# Interface variants of a minibinder against a lactose/cellobiose-specific IIA subunit

The surface covered by the binder lies mainly along the N-terminal helix of the target, the lactose/cellobiose-specific IIA subunit of a bacterial phosphotransferase system (PTS). Methionines and valines form a nonpolar strip there, with acidic residues at one end and polar side chains, including histidines from another helix, toward the other.

Target sequence: MDIEMIVMKLVVCGGNARSSAIEALRSAKNGDFKHADERMEDAEKTIQEAHEVQTEMIQNELNGEKVEVGLLMVHAQDHLMNAMTVMDLCKEMIDILKKNNSR

Starting sequence of the 76-residue minibinder: STPEERMIAMLLELFQRILEKEAPRMSAKGLEKLINIGEELVQYAKNHGTPEQVRQAKGLLAEAQELYRQHRAAAQ

Folding the sequences together gives this model.
């Protein structure tokens, strides 16, 4: 996969995963924990696709293939890291909401 | 325009550039990856873009799918 396809994959996967995680939290706030779990699972699958691309990039670099890193690639990585942080927070907040609701 | 709308515009230009310069020489597996990226771009535009950007993303995805069909037809 060339660098431009990698950038696109990282940005769109990060954005879509972040959106799914926020939707999951909103569903949990409304008491719909089944929908919340489904949206969080979607976010996890989307993030895993981006991680696979990152793994391929790292392997190529370790094998001596130089990859030019421009501002677009840095921005794409920022999108992915932000999505992962949002997902982690949404997971914790959903867990709190589940425990409060089970009382 | 929002920052997300500007990012989508850049991604649409990038996808079009790939279609013009790289996709005609891609393997079937390469085109499958491009189609997958196009599907995610349509979803990203639905989440963050304008209706026009969604339409543009769908158009580019359709072009990638057509190249895939042509590639498979040529392999027979």

Binder helices 1 and 2 both lie against the strip, which comprises target M5, M8, V11 and V12. All structures and binding outcomes described here come from computation rather than measurement. Each variant is built from, and compared with, the reference, meaning the best design up to that point. The starting design is the first reference.

## The nonpolar strip and its borders

With Y to F at position 44, predicted binding is weaker. In the reference, binder Y44 in helix 2 rests against target V12 and G15 and makes a backbone hydrogen bond with target N16. Phenylalanine lacks only the hydroxyl, but the variant cannot be placed reliably on the target, so contacts do not explain the loss.

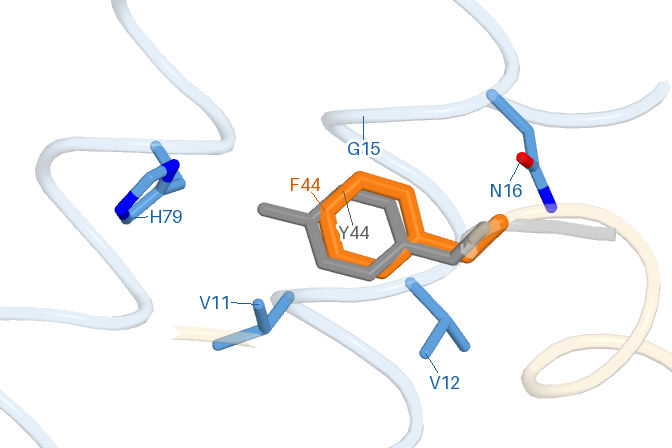
Y to F at position 44 beside target V12, G15 and N16, with the old side chain in gray, the new one in orange and target residues in blue. Dashes in these pictures mark polar contacts in a single prediction; some don't hold up in repeat predictions, and the text doesn't count them.

Combining R to H at position 17 with L to M at position 41 lowers predicted affinity. Binder R17 forms a salt bridge with target E4, and binder L41 touches target V12. A shorter, mostly neutral histidine would probably lose the bridge, but the variant's binding geometry is uncertain and neither mutation is tested alone.

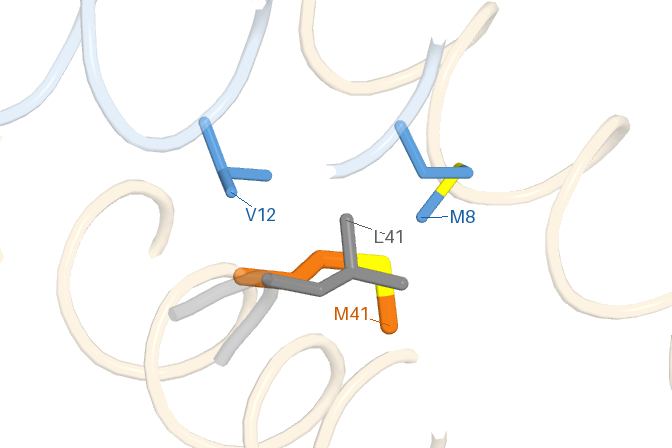
L to M at position 41, with target M8 and V12.

Y to E at position 44 is strongly disfavored by the calculation. No dependable model of the complex results. Replacing the ring that covers target V12 and G15 with a carboxylate plausibly removes nonpolar contact and puts a charge where it is poorly solvated.

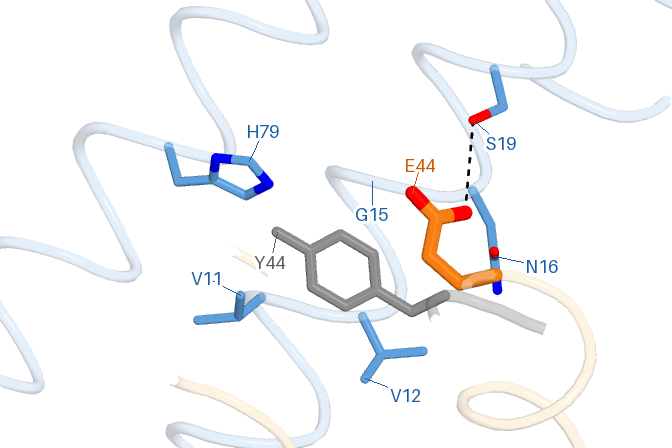
Y to E at position 44, near target V12, G15, N16 and S19.

A variant with M to L at position 7 and Y to V at position 44 is expected to be a much weaker binder. Its placement is unresolved, whereas the reference sets binder M7 against target V11 and H75. Valine may be too short to cover target G15 as tyrosine does, although the leucine could also contribute.

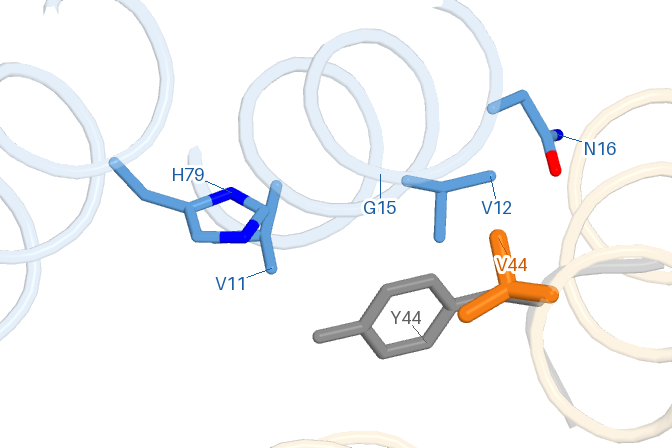
Y to V at position 44, facing target V12, G15 and N16.

Together, L to Y at position 14 and E to R at position 40 are predicted to destabilize the complex. Binder L14 lies against target E4 and M8, while binder E40 touches target V12 and hydrogen bonds to N16. Arginine might be expected to suit the nearby target E49, but either larger side chain could disturb the fit, and the model is too uncertain to show which.

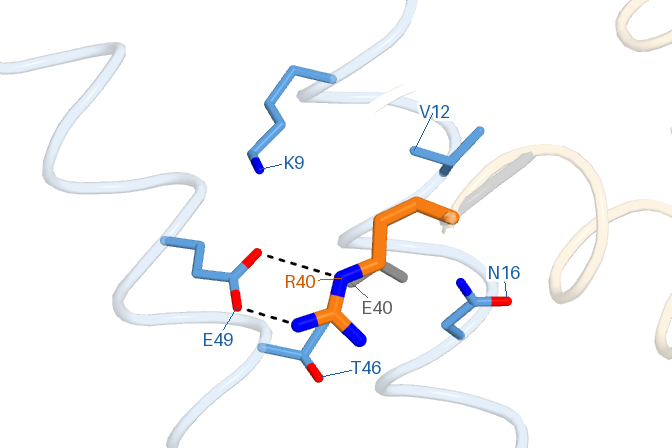
E to R at position 40, among target K9, V12, N16 and E49.

When F to W at position 15 accompanies L to E at position 41, predicted affinity is far lower. The original binder residues meet target M8 and V12, respectively, and the new contacts cannot be assigned with confidence. A charge buried against the nonpolar strip is a likely cost, and the larger indole may add crowding.

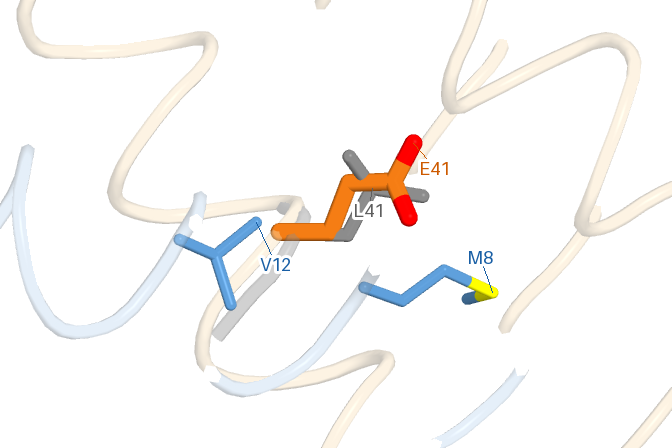
L to E at position 41, opposite target M8 and V12.

Y to M at position 44 gives weaker predicted binding. Methionine is nonpolar, but its flexible chain may cover target V12 and G15 less well than a flat ring, an inference that the poorly defined complex cannot confirm. None of the mutations so far is kept, and the starting design remains the reference.

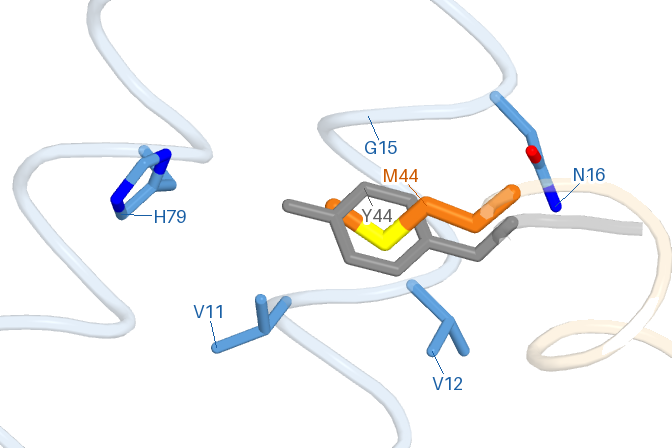
Y to M at position 44, alongside target V12, G15 and N16.

## The histidines, the acidic end and target K9

With M to D at position 7 and E to K at position 22, predicted binding is stronger. Binder D7 trades the methionine's contact with target V11 for hydrogen bonds to target H75 and H79, while still touching H75. Binder E22 sits close to the like charges of target D2 and E4, whereas K22 forms salt bridges with them. Both changes look chemically suitable, though their contributions are not separated. Both are carried forward in the new reference.

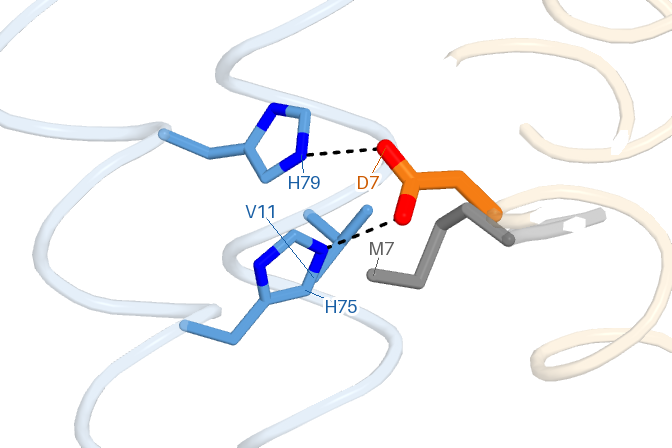
M to D at position 7, with target V11, H75 and H79.

The reversal D to M at position 7, paired with N to S at position 36, is disfavored by the calculation. Binder M7 again rests on target V11 and H75, without the hydrogen bonds to the histidines, and binder S36 keeps the asparagine's hydrogen bond to target K9. Elsewhere, binder N47 gains contact with target S19 and binder I18 loses contact with target E4. The missing histidine bonds could explain the result, but an effect of serine is not excluded. The reference stands.

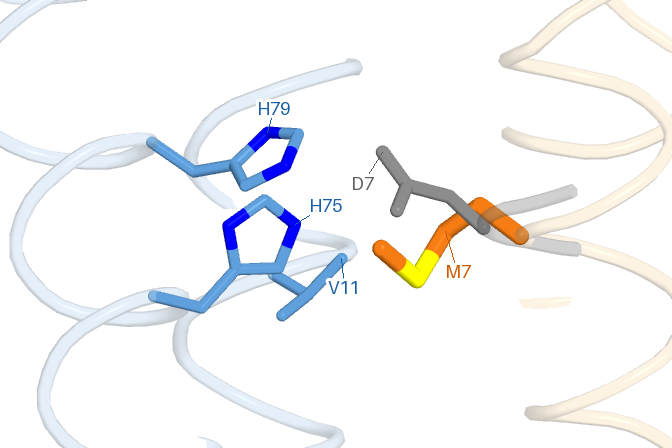
D to M at position 7, beside target V11, H75 and H79.

K to Y at position 22 and N to Y at position 36 are together predicted to destabilize the complex greatly. Binder Y22 only grazes target E4, giving up the salt bridges to D2 and E4, and the bridge from binder R17 to target E4 also disappears. Binder Y36 lies against target K9, C13 and E49 but lacks the hydrogen bond to K9. Although binder E40 is no longer close to target E49, the lost polar pairings probably outweigh any gain. Neither mutation is kept.

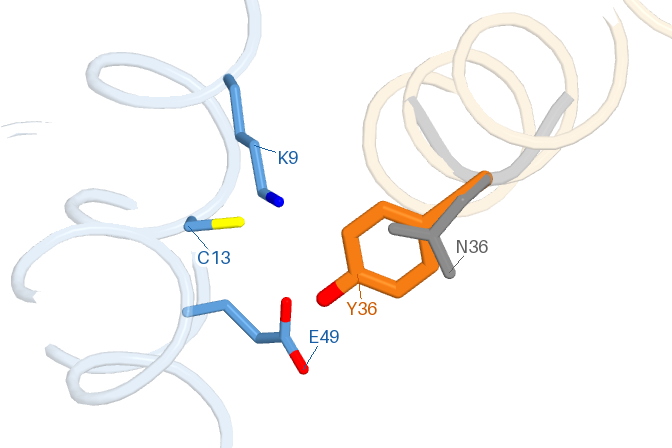
N to Y at position 36, near target K9, C13 and E49.

For I to V at position 18 with E to Q at position 40, predicted affinity is higher. Binder Q40 preserves the contact with target V12 and the backbone hydrogen bond with N16. It gives up the glutamate's other bond to N16, but removes the like-charge pairing with target E49 and hydrogen bonds to both E49 and K9. Binder V18 only brushes target E4, M5 and M8, where isoleucine sits firmly against E4 and M5. Binder L11 also gains target V12, and binder L14 loses target E4. Relief of repulsion is a plausible cause, though not an isolated one, and both mutations enter the reference.

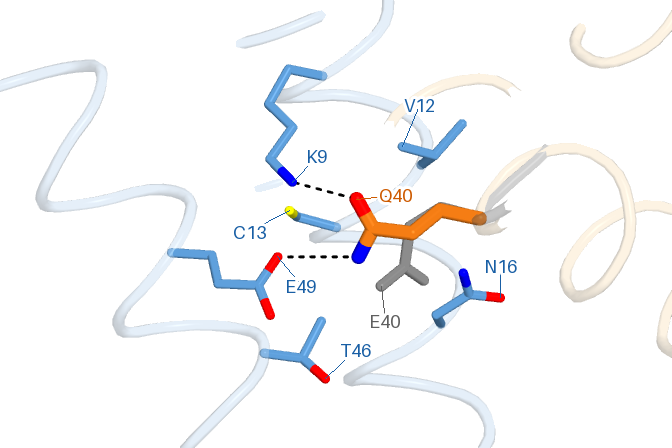
E to Q at position 40, among target K9, V12, N16 and E49.

## The surface from target V12 to S19

L to F at position 41 leaves predicted binding about the same. Either side chain contacts target V12, although binder L11 loses its own contact with V12 in the variant. The site appears to accept a larger nonpolar residue without benefit, and leucine is retained.

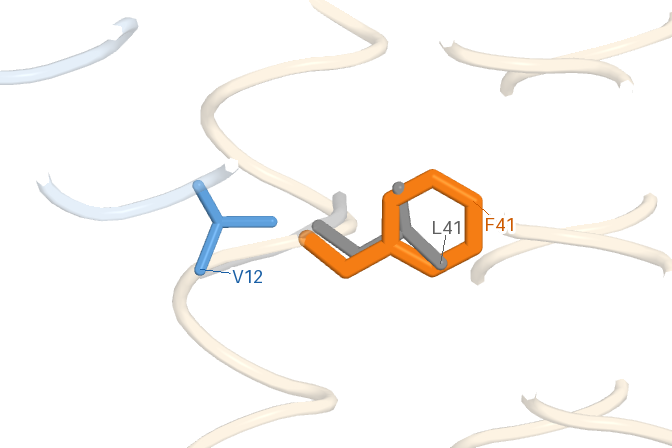
L to F at position 41, next to target V12.

H to D at position 48 is favored by the calculation. Binder H48 hydrogen bonds to target S19, whereas D48 makes only marginal contact with target G15 and S19, so the contacts do not account for the gain. Longer-range attraction to target R18 is one possibility. This variant becomes the reference.

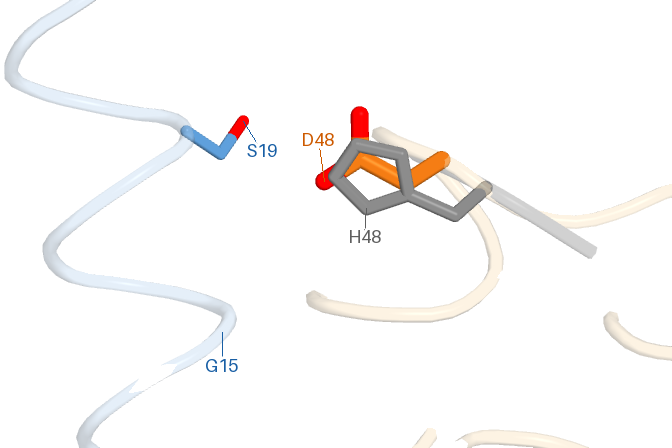
H to D at position 48, with target G15 and S19.

With E to M at position 4 and Y to F at position 44, predicted affinity is essentially unchanged. Binder E4 forms a salt bridge with target R18 in the reference, while M4 merely skims target H79. Binder F44 keeps the contact with target G15 and the backbone bond with N16, and adds V12. The same Y to F mutation is unfavorable in the starting design, so its effect seems to depend on the surrounding sequence, possibly including M4. The reference is retained.

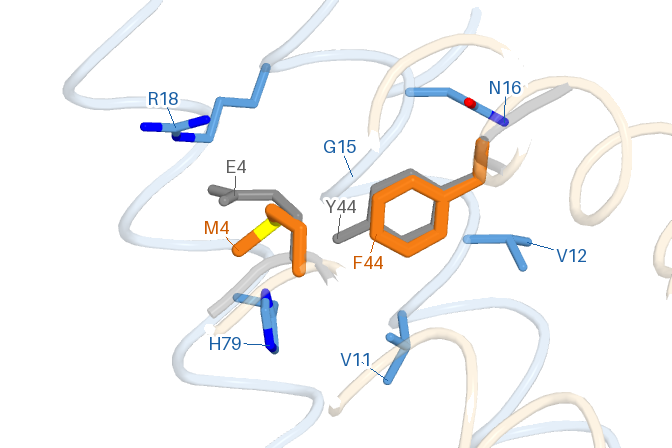
Y to F at position 44 and E to M at position 4, with target V12, G15, N16, R18 and H79.

A variant carrying E to K at position 4 and Y to L at position 44 is expected to bind about as well as the reference. Binder K4 replaces the salt bridge with a like charge near target R18. Binder L44 touches target V12, G15 and N16 and maintains the backbone bond. Binder D7 and M10 lose their packing against target H79 and V11, respectively. These changes may be individually small or may offset one another, and neither mutation is adopted.

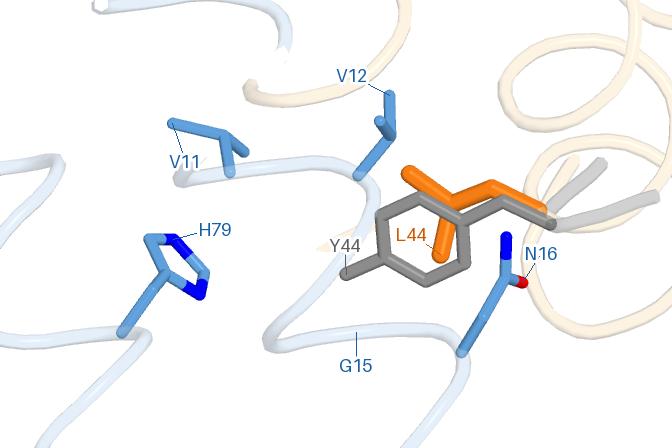
Y to L at position 44, facing target V12, G15 and N16.

## Binder helix 1 against target M8 and V11

The calculation is roughly indifferent to E to N at position 4 combined with D to A at position 7. Binder N4 scarcely reaches target R18, and binder A7 has only slight contact with target V11 and H79. Both the salt bridge and the histidine hydrogen bonds are gone, and the contacts do not explain why this costs so little. These interactions appear dispensable in this background, which cautions against crediting D7 alone for the earlier gain. The reference keeps E4 and D7.

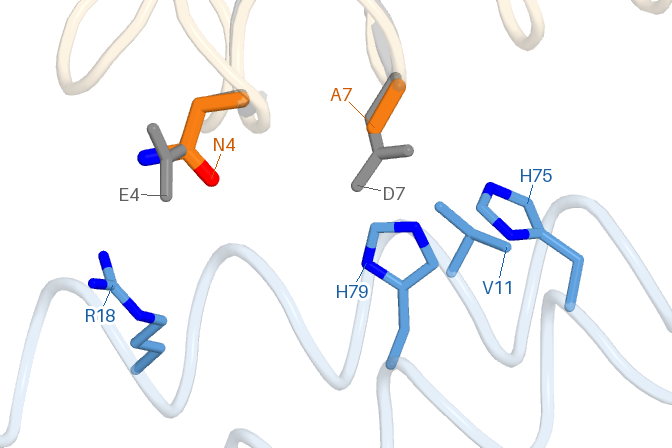
D to A at position 7 and E to N at position 4, with target V11, R18, H75 and H79.

F to M at position 15 has little effect on predicted affinity. Both side chains rest against target M8, suggesting that nonpolar contact suffices here without an aromatic ring. Phenylalanine stays in the reference.

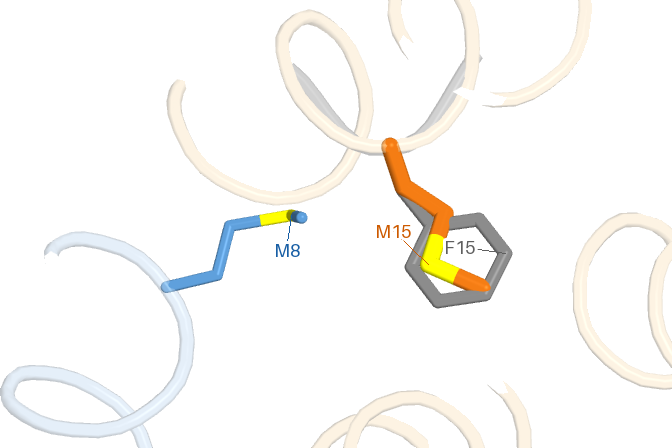
F to M at position 15, beside target M8.

L to I at position 11 is predicted neither to stabilize nor to destabilize the complex appreciably. Binder I11 holds target M8 and V11 but loses V12, which binder Y44 now touches, and binder M10 loses contact with target V11. The packing seems to redistribute without net benefit, and the mutation is not kept.

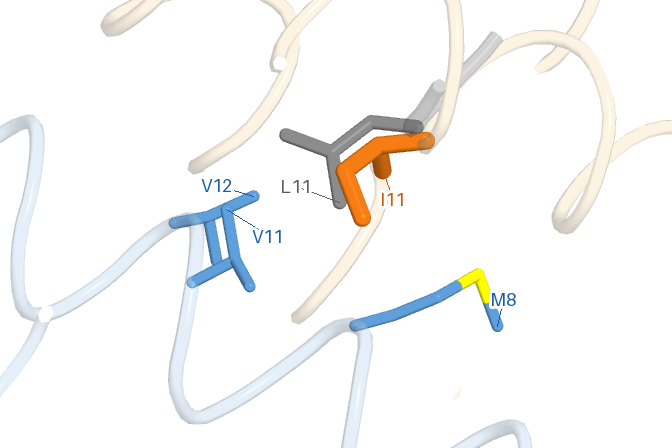
L to I at position 11, opposite target M8, V11 and V12.

## The interface as a whole

Sequence of the best design overall: STPEERDIAMLLELFQRVLEKKAPRMSAKGLEKLINIGEQLVQYAKNDGTPEQVRQAKGLLAEAQELYRQHRAAAQ

This design carries M to D at position 7, I to V at position 18, E to K at position 22, E to Q at position 40 and H to D at position 48. Its predicted binding is far stronger than that of the starting design, and its interface is modelled with confidence.

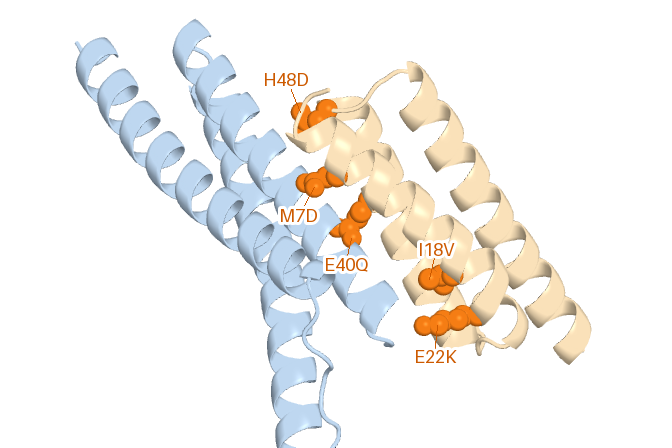
The whole final complex, with the target in pale blue, the binder in pale orange and side chains that differ from the start as orange spheres.

The predictions favor a nonpolar center, in which binder M10, L11, L14, F15, V18, M26, I37 and L41 cover target M5, M8, V11 and V12. Isoleucine at position 11, methionine at 15 and phenylalanine at 41 are each tolerated. At position 44, over target G15, tyrosine is the best-supported choice. Methionine and phenylalanine are disfavored in the starting design, although phenylalanine and leucine are tolerated in later paired variants.

Around this center, the predictions favor side chains matched to the local charge: lysine at position 22 for target D2 and E4, a neutral amide at 40 for target K9 and E49, and a hydrogen-bonding residue at 36 for K9. All of these preferences are inferred from paired mutations. Aspartate at 7 suits target H75 and H79 but appears replaceable, while aspartate at 48 is favored on its own for reasons the contacts leave open.

The clearest feature to avoid is an acidic side chain against the nonpolar strip, at position 44 and probably at 41. Paired variants also argue against valine at 44, tyrosines at 22 and 36, and glutamates that face the target's acidic residues.